A nanobody against a DUF4279 domain-containing protein

The surface that the nanobody covers is a set of strands, bearing both aromatic and charged side chains, together with an adjoining loop. It belongs to a DUF4279 domain-containing protein from Amycolatopsis.

Target sequence: MGEIDYRTQGSWAKVSLRVPLGALSLEQVERIVGRPTDLDGRGRPSDHWWIVDFYGKEGESLERQLDLLAEMICTYREGLIEVGRQADGINVFIGWEPRRGQDSVGFDANLISSLAEIGGRIILDIMTDDCDHDCESIS

Starting nanobody: QVQLVESGGGLVQAGDSLRLSCAASGRTGRLVDMGWFRQAPGKERERVASIDIFGGFTDYADSVKGRFTISRDNAKRTLYLQMNTLKPEDTAVYYCAAEDFWDEFYWGQGTQVTVSS

Backbone model:
């Protein structure tokens, strides 16, 4: 019951802020922003990112993760503006499994303005129930 | 619920080229990062190259930089590794790997690449 309750009690989402490494090394991004990466990605494909993860230990709601994102951008504003100029981009990754029937997400003006200032974009991946290629689906 | 299947491995001579492919199937729309890793006998698995889905950003291990090229074709759901100027030190099992938005990650079963001197 936990997997259904976990998924259907509200929107399930993971939000992260990501800077691709290459133009800047991990050490350079960490120094400029003033914050270490949350995942170093050793043994994973993601080890070419500097990442801040907002999901937390308890699975914060999408709305709260967006609030934490806004707070983080405010805290590291100067460094994020500078990274936005030098790196190959700043990306907000949102994996979202909405409630069945109807669900919504809002982005307030403060967050939108903050993202524009650092040159960030939102990448939203929405998971639906209708997966034609999931042969292992319990359906 | 992503399956990764590598192909294109084999036995080649030093100086030859080889192209690895990795077909992704299942709920591949959730994938963000993909990469190639390799493991030689008696050594730990190491990252060879990584690529993101949206920025075209690529990164390479120092030992392969300039010789290997990672690419992906999202329409075909396929990841590639072009390996040029192969050396005996490149001998390893090569694994395709992918990571999704939920920090789940997936491995293929691997394909053997053997480079004889």
């Amino acid at each position: 019951m936990g997997e259904i309750d976990y998924r259907t009690q509200g929107s399930w989402a993971k939000v992260s802020l990501r800077v691709p490494l290459g133009a800047l090394s991990l050490e350079q991004v960490e120094r400029i922003v003033g914050r270490p990466t949350d995942l170093d990605g050793r043994g994973r494909p993601s080890d070419h990112w500097w990442i801040v993860d907002f999901y937390g230990k308890e699975g914060e709601s999408l709305e709260r993760q967006l609030d934490l994102l806004a707070e983080m951008i405010c805290t590291y504003r100067e460094g994020l503006i500078e990274v936005g100029r030098q790196a190959d981009g700043i990306n907000v990754f949102i994996g979202w499994e909405p409630r069945r029937g109807q669900d919504s997400v809002g982005f307030d003006a403060n967050l939108i303005s903050s993202l524009a200032e650092i040159g960030g974009r939102i990448i939203l991946d929405i998971m639906t129930d209708d997966c034609d290629h999931d042969c292992e689906s319990i359906s | 619920q992503v399956q990764l299947v590598e192909s294109g491995g084999g036995l080649v001579q030093a100086g030859d080229s080889l192209r690895l492919s990795c077909a992704a199937s299942g709920r591949t729309g959730r994938l963000v990062d993909m990469g190639w890793f390799r493991q030689a006998p008696g050594k730990e698995r190491e990252r060879v190259a990584s690529i993101d889905i949206f920025g075209g950003f690529t990164d390479y291990a120092d030992s392969v930089k300039g010789r290997f090229t990672i690419s992906r074709d999202n329409a075909k759901r396929t990841l590639y590794l072009q390996m040029n100027t192969l050396k005996p030190e490149d001998t390893a099992v090569y694994y395709c790997a992918a990571e999704d938005f939920w920090d789940e990650f997936y491995w293929g079963q691997g394909t053997q690449v053997t480079v004889s001197s």

All structures and binding effects here are computed judgements of a predicted interface, not measurements. Residues are numbered sequentially along each chain, without an antibody scheme. Each step changes the nanobody and is compared with the parent, the best design up to that point.

The first step, Asp33Ile, Phe54Ser and Asp103His, is predicted to boost binding greatly and becomes the parent. In CDR1, Ile33 gives up a salt bridge to target Arg18 but stays against Pro45 and Trp49. In CDR2, Ser54 withdraws from target Phe93. In CDR3, Asp103 paired with target Lys14 but lay near the like charge of Asp53; His103 instead hydrogen bonds to Asp53, and through its backbone to Arg44. Relief of repulsion may help, though the three changes share the credit.

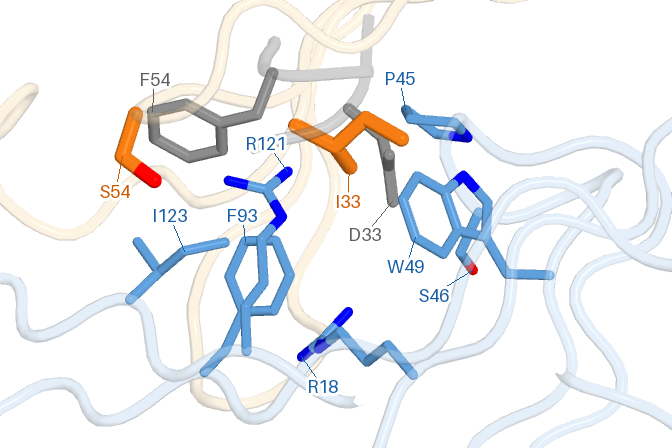
Asp33Ile and Phe54Ser near target Arg18, Trp49 and Phe93, with old side chains gray, new ones orange and target residues blue. Only one of the repeated predictions is pictured each time, with dashes for its possible hydrogen bonds; the text goes by what most predictions agree on, which may be fewer bonds.

With Arg30Val, Phe57Asn and Ala97Met, the modelled interface deteriorates sharply, and the parent stays. The replaced residues touched target Trp12, the Pro20/Trp49/Asp88 patch and Pro45, respectively. Methionine may crowd Pro45, but no reliable pose emerges to test this.

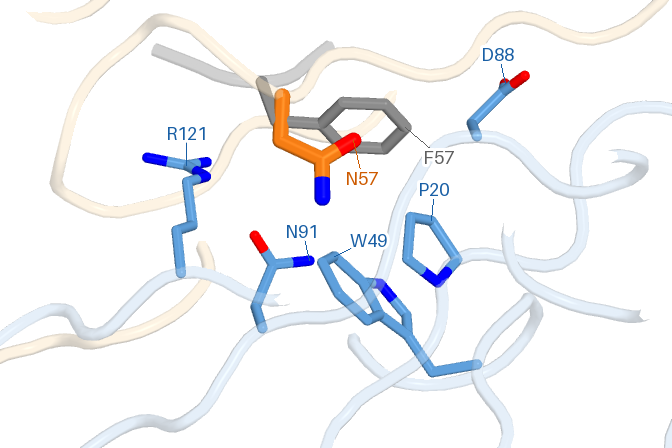
Phe57Asn, laid onto the parent's pose, near target Pro20, Trp49 and Asp88.

Gly29Asn, Asp52Asn and Phe57His are predicted to impair binding severely and are discarded. In the parent, Gly29 grazes target Asp125 and Met127, Asp52 meets Phe93, and Phe57 lies against Trp49. The variant cannot be placed reliably, leaving the cause open.

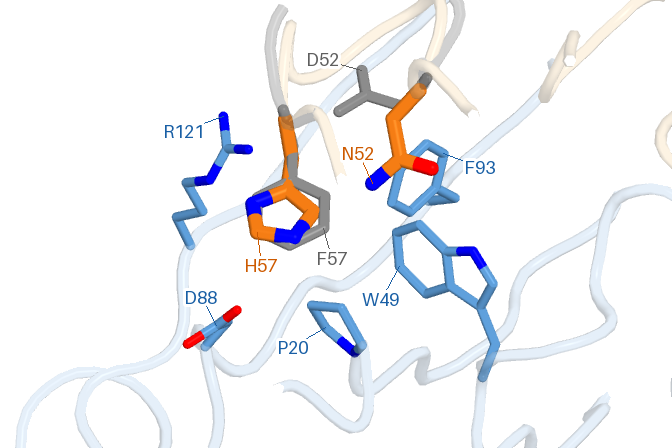
Phe57His and Asp52Asn, laid onto the parent's pose, near target Trp49 and Phe93.

The variant with Thr28Tyr, Ile33Lys and Phe57Ile is predicted to bind far more weakly and is dropped. Thr28 had no stable contact, whereas Ile33 rested on target Pro45 and Trp49. A charged lysine may suit those rings poorly, although no dependable pose shows this.

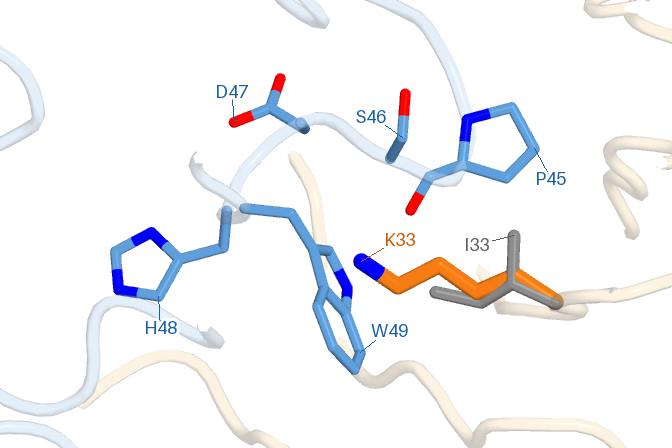
Ile33Lys, laid onto the parent's pose, near target Pro45 and Trp49.

Leu31Asn, Asp52Gln and Trp102Asp leave predicted binding about level, so the parent is kept. The pose shifts, and Asn31 makes no lasting contact. Gln52 retains target Phe93, reaches Trp49 and hydrogen bonds to Asn91, while position 102 trades contact with Trp12 and Lys14 for a salt bridge to Lys14. Gains and losses may cancel.

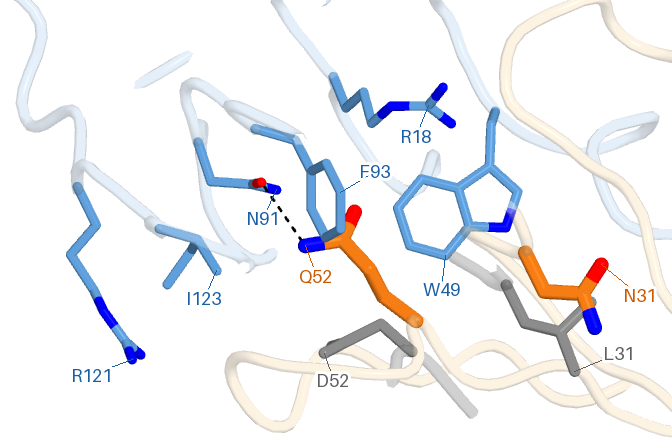
Asp52Gln and Leu31Asn near target Trp49, Asn91 and Phe93.

Ser54Phe, a lone reversion, is predicted to diminish binding and is not retained. Serine only brushed target Ile123, whereas the ring touches Phe93, Ile123 and Asp125. More contact is thus no guarantee of improvement, perhaps because the ring sits poorly beside a carboxylate. Serine probably supplied part of the first step's gain.

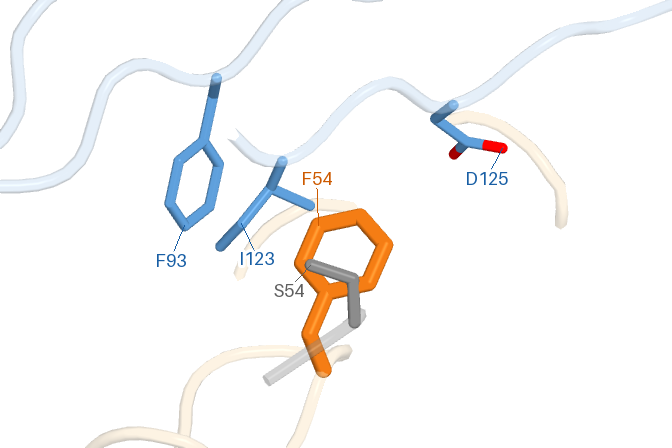
Ser54Phe beside target Phe93, Ile123 and Asp125.

After Gly55Val, Asp59Arg and Glu99Arg, the modelled interaction gets much weaker, and the parent stands. Gly55 had no stable contact, Asp59 touched target His48, and Glu99 hydrogen bonded to the side chain and backbone of Ser46. Arginine cannot accept those bonds and brings positive charge near target Arg44, a plausible problem, though no trustworthy pose is found.

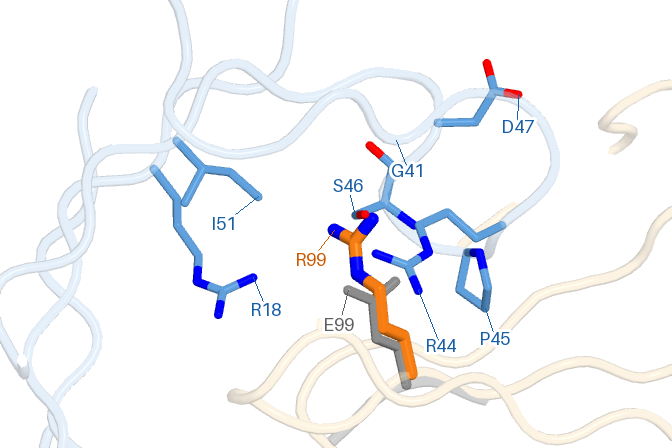
Glu99Arg, laid onto the parent's pose, near target Arg44, Pro45 and Ser46.

Ser54Gly, Phe57Tyr and Ala98Leu make little difference to the modelled interface and are not carried forward. Gly54 and Leu98, like their predecessors, only skim target Ile123 and Pro45. Tyr57 keeps the ring contacts and adds a hydrogen bond to target Asp88, without evident net benefit.

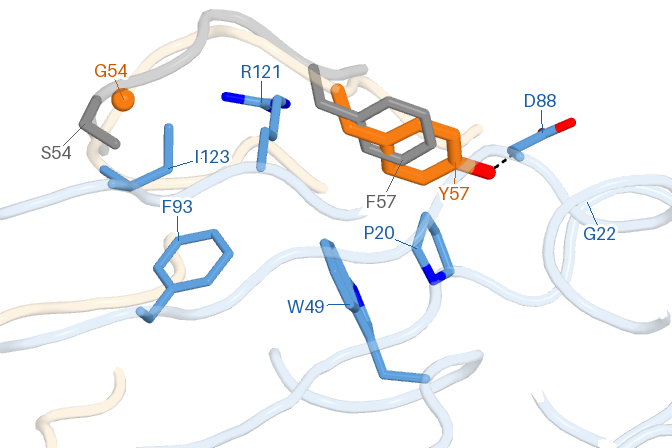
Phe57Tyr and Ser54Gly near target Trp49, Asp88 and Ile123.

Gly26His, Glu99Trp and His103Tyr are predicted to diminish binding drastically and are set aside. Gly26 was peripheral, but the other changes put larger rings in place of the hydrogen bond partners of target Ser46 and Asp53. Losing those bonds could explain the result, although the pose is too uncertain to say.

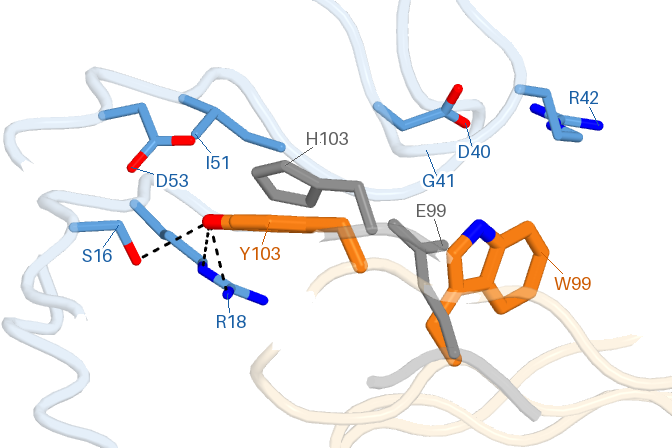
His103Tyr and Glu99Trp with target Arg18, Ile51 and Asp53.

Phe105Val alone is predicted to improve binding, giving a new parent. At this CDR3 position phenylalanine touched only target Arg44, while valine meets both Arg44 and Pro45. The compact side chain may let the target loop settle more snugly. Elsewhere, nanobody Phe57 exchanges target Asp88 for Asn91 and Arg121.

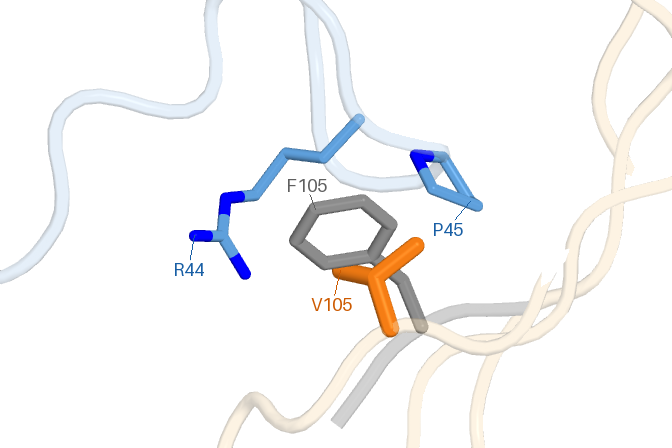
Phe105Val beside target Arg44 and Pro45.

Under Arg30Gln, Gly35Ser and Ala97Tyr, the modelled interface deteriorates markedly, and the parent remains. Gln30 keeps target Trp12 but loses a salt bridge to Glu97 and a hydrogen bond to the Arg7 backbone. Positions 35 and 97 grow beside target Pro45, and framework Phe37 loses target Gly43 and Arg44, suggesting that bulk displaces the loop.

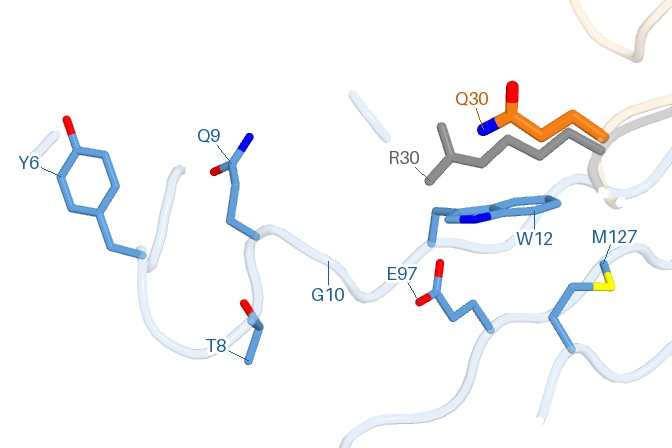
Arg30Gln near target Trp12 and Glu97.

Arg30Glu leaves the modelled interaction essentially unchanged and is not adopted. It loses the same two polar links while still touching target Trp12. Those links therefore seem dispensable, which points to positions 35 and 97 in the preceding step.

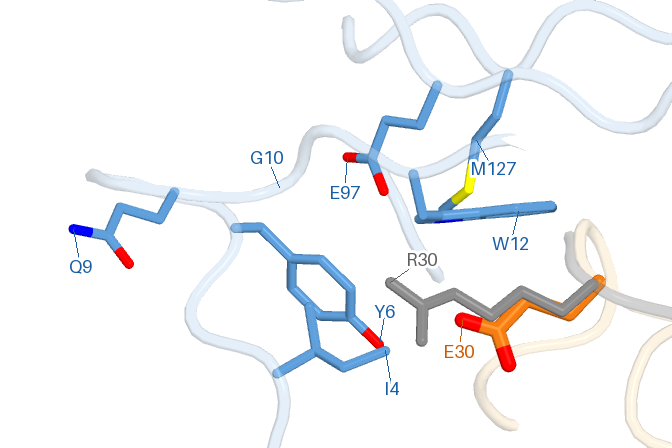
Arg30Glu near target Trp12 and Glu97.

With Phe101Leu, the nanobody is predicted to bind more weakly, so phenylalanine stays. This CDR3 ring lay against target Trp12, Lys14, Phe93, Ile94 and Gly95. Leucine keeps all but Ile94 and adds a backbone hydrogen bond to Lys14, yet a flat ring probably covers the strand surface over the glycine better.

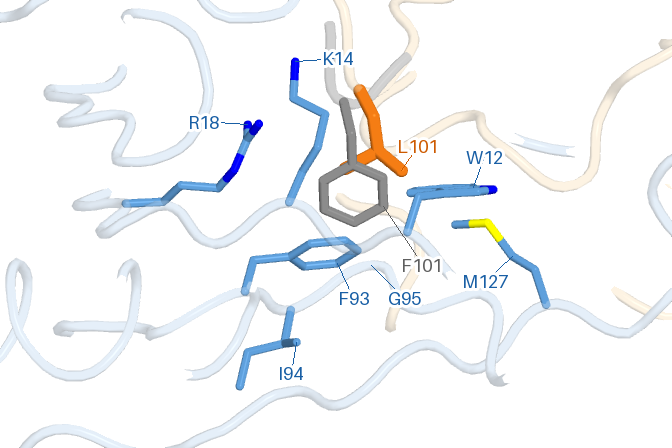
Phe101Leu among target Trp12, Lys14, Phe93 and Gly95.

Gly35Arg, Ile53Thr and Phe57Leu are predicted to impair binding heavily and are abandoned. Nanobody Ile53 touched target Phe93 and Asp125, and Phe57 spanned Pro20 to Arg121. Arginine may not fit where Gly35 skirted target Pro45, but without a credible pose the effects cannot be separated.

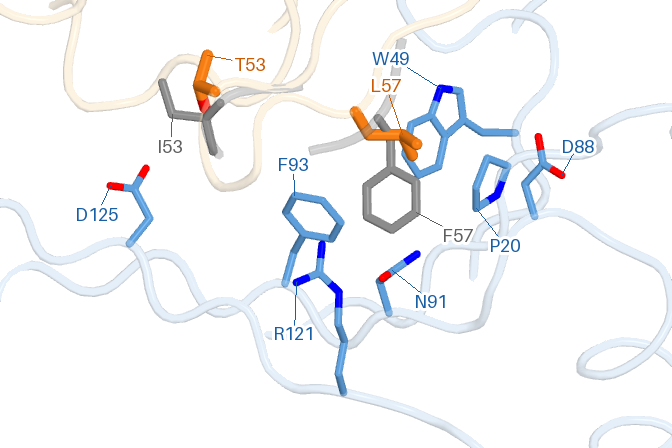
Phe57Leu and Ile53Thr, laid onto the parent's pose, near target Trp49, Phe93 and Asp125.

For Arg27Gln, Ser54Thr and Glu99Tyr, the modelled interaction becomes far weaker, and the parent is retained. Position 27 loses a marginal contact, and Thr54 adds target Phe93. Tyr99 still touches the target loop but forfeits the salt bridge to Arg44 and the hydrogen bonds to Ser46, the likeliest cause.

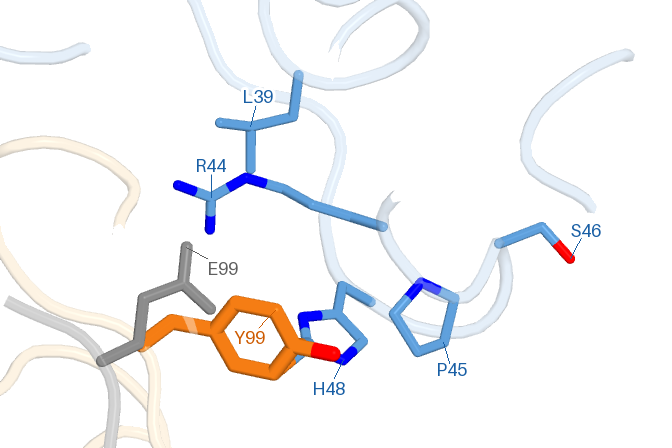
Glu99Tyr beside target Arg44, Pro45 and Ser46.

Val32Tyr, Gly35Met and Val105Trp are predicted to diminish binding greatly and go no further. Tyr32 adds a hydrogen bond to target Arg18, but the pose shifts: Met35 has no stable contact, Trp105 loses Arg44, and nanobody Ile33 leaves target Pro45 and Ser46. Bulk beside the loop may again be responsible.

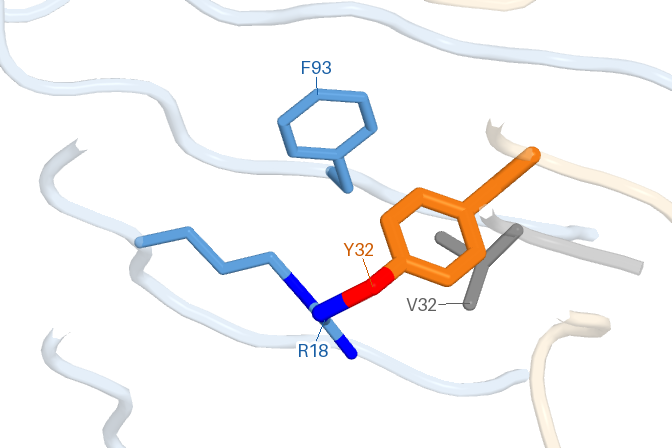
Val32Tyr beside target Arg18 and Phe93.

With Gly26Pro, Val32Trp and Phe57Asn, the design is predicted to bind more tightly and becomes the parent. Pro26 makes no lasting contact. Val32 touched target Arg18 and Phe93, and the broad Trp32 also reaches Ser46, Trp49 and Ile51, plausibly filling space between loop and strands. Asn57 gives up target Pro20 and Arg121 but keeps Trp49 and hydrogen bonds to Asn91. No change is isolated, although asparagine, also present in the second step, is evidently tolerated here.

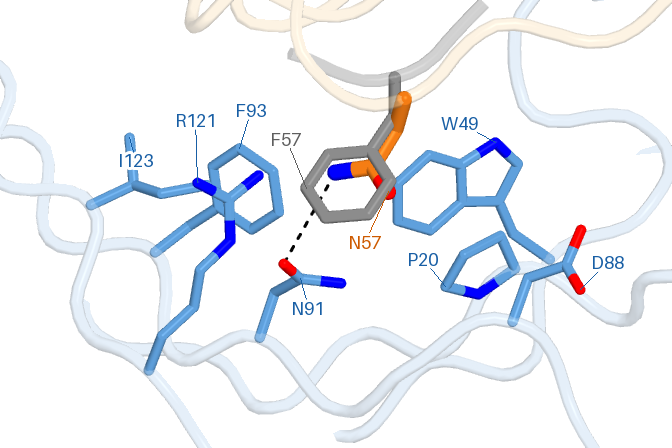
Phe57Asn near target Trp49, Asn91 and Arg121.

This last parent is the best design overall, with a confidently modelled interface and far tighter predicted binding than the start. It carries Gly26Pro, Val32Trp, Asp33Ile, Phe54Ser, Phe57Asn, Asp103His and Phe105Val.

Final nanobody: QVQLVESGGGLVQAGDSLRLSCAASPRTGRLWIMGWFRQAPGKERERVASIDISGGNTDYADSVKGRFTISRDNAKRTLYLQMNTLKPEDTAVYYCAAEDFWHEVYWGQGTQVTVSS

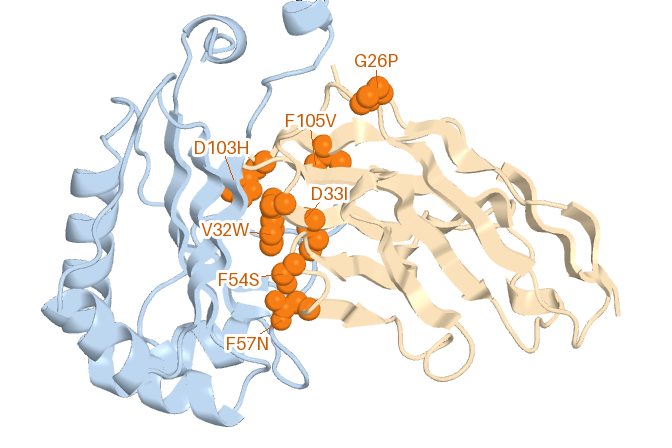
The final complex, with the target pale blue, the nanobody pale orange and side chains that differ from the start as orange spheres.

The predictions favor a binder that holds the target's Arg44 to Ser46 loop while covering the neighboring strands. At the loop, they favor glutamate at nanobody position 99 for its polar bonds, valine over phenylalanine at 105, and framework Phe37 in close contact. On the strands, they favor an aromatic ring at 101 over target Lys14 and Gly95, and a small residue at 54 beside target Ile123. Support for Trp32, Ile33, Asn57 and His103 comes only from combined changes, but suggests nonpolar cover for target Pro45, Trp49 and Phe93, with hydrogen bond partners for Asn91 and Asp53. Charge at nanobody position 30 appears to matter little. The predictions argue against phenylalanine at 54 and leucine at 101 and, with less certainty about individual causes, against replacing Glu99 or enlarging positions 35 and 97 beside target Pro45.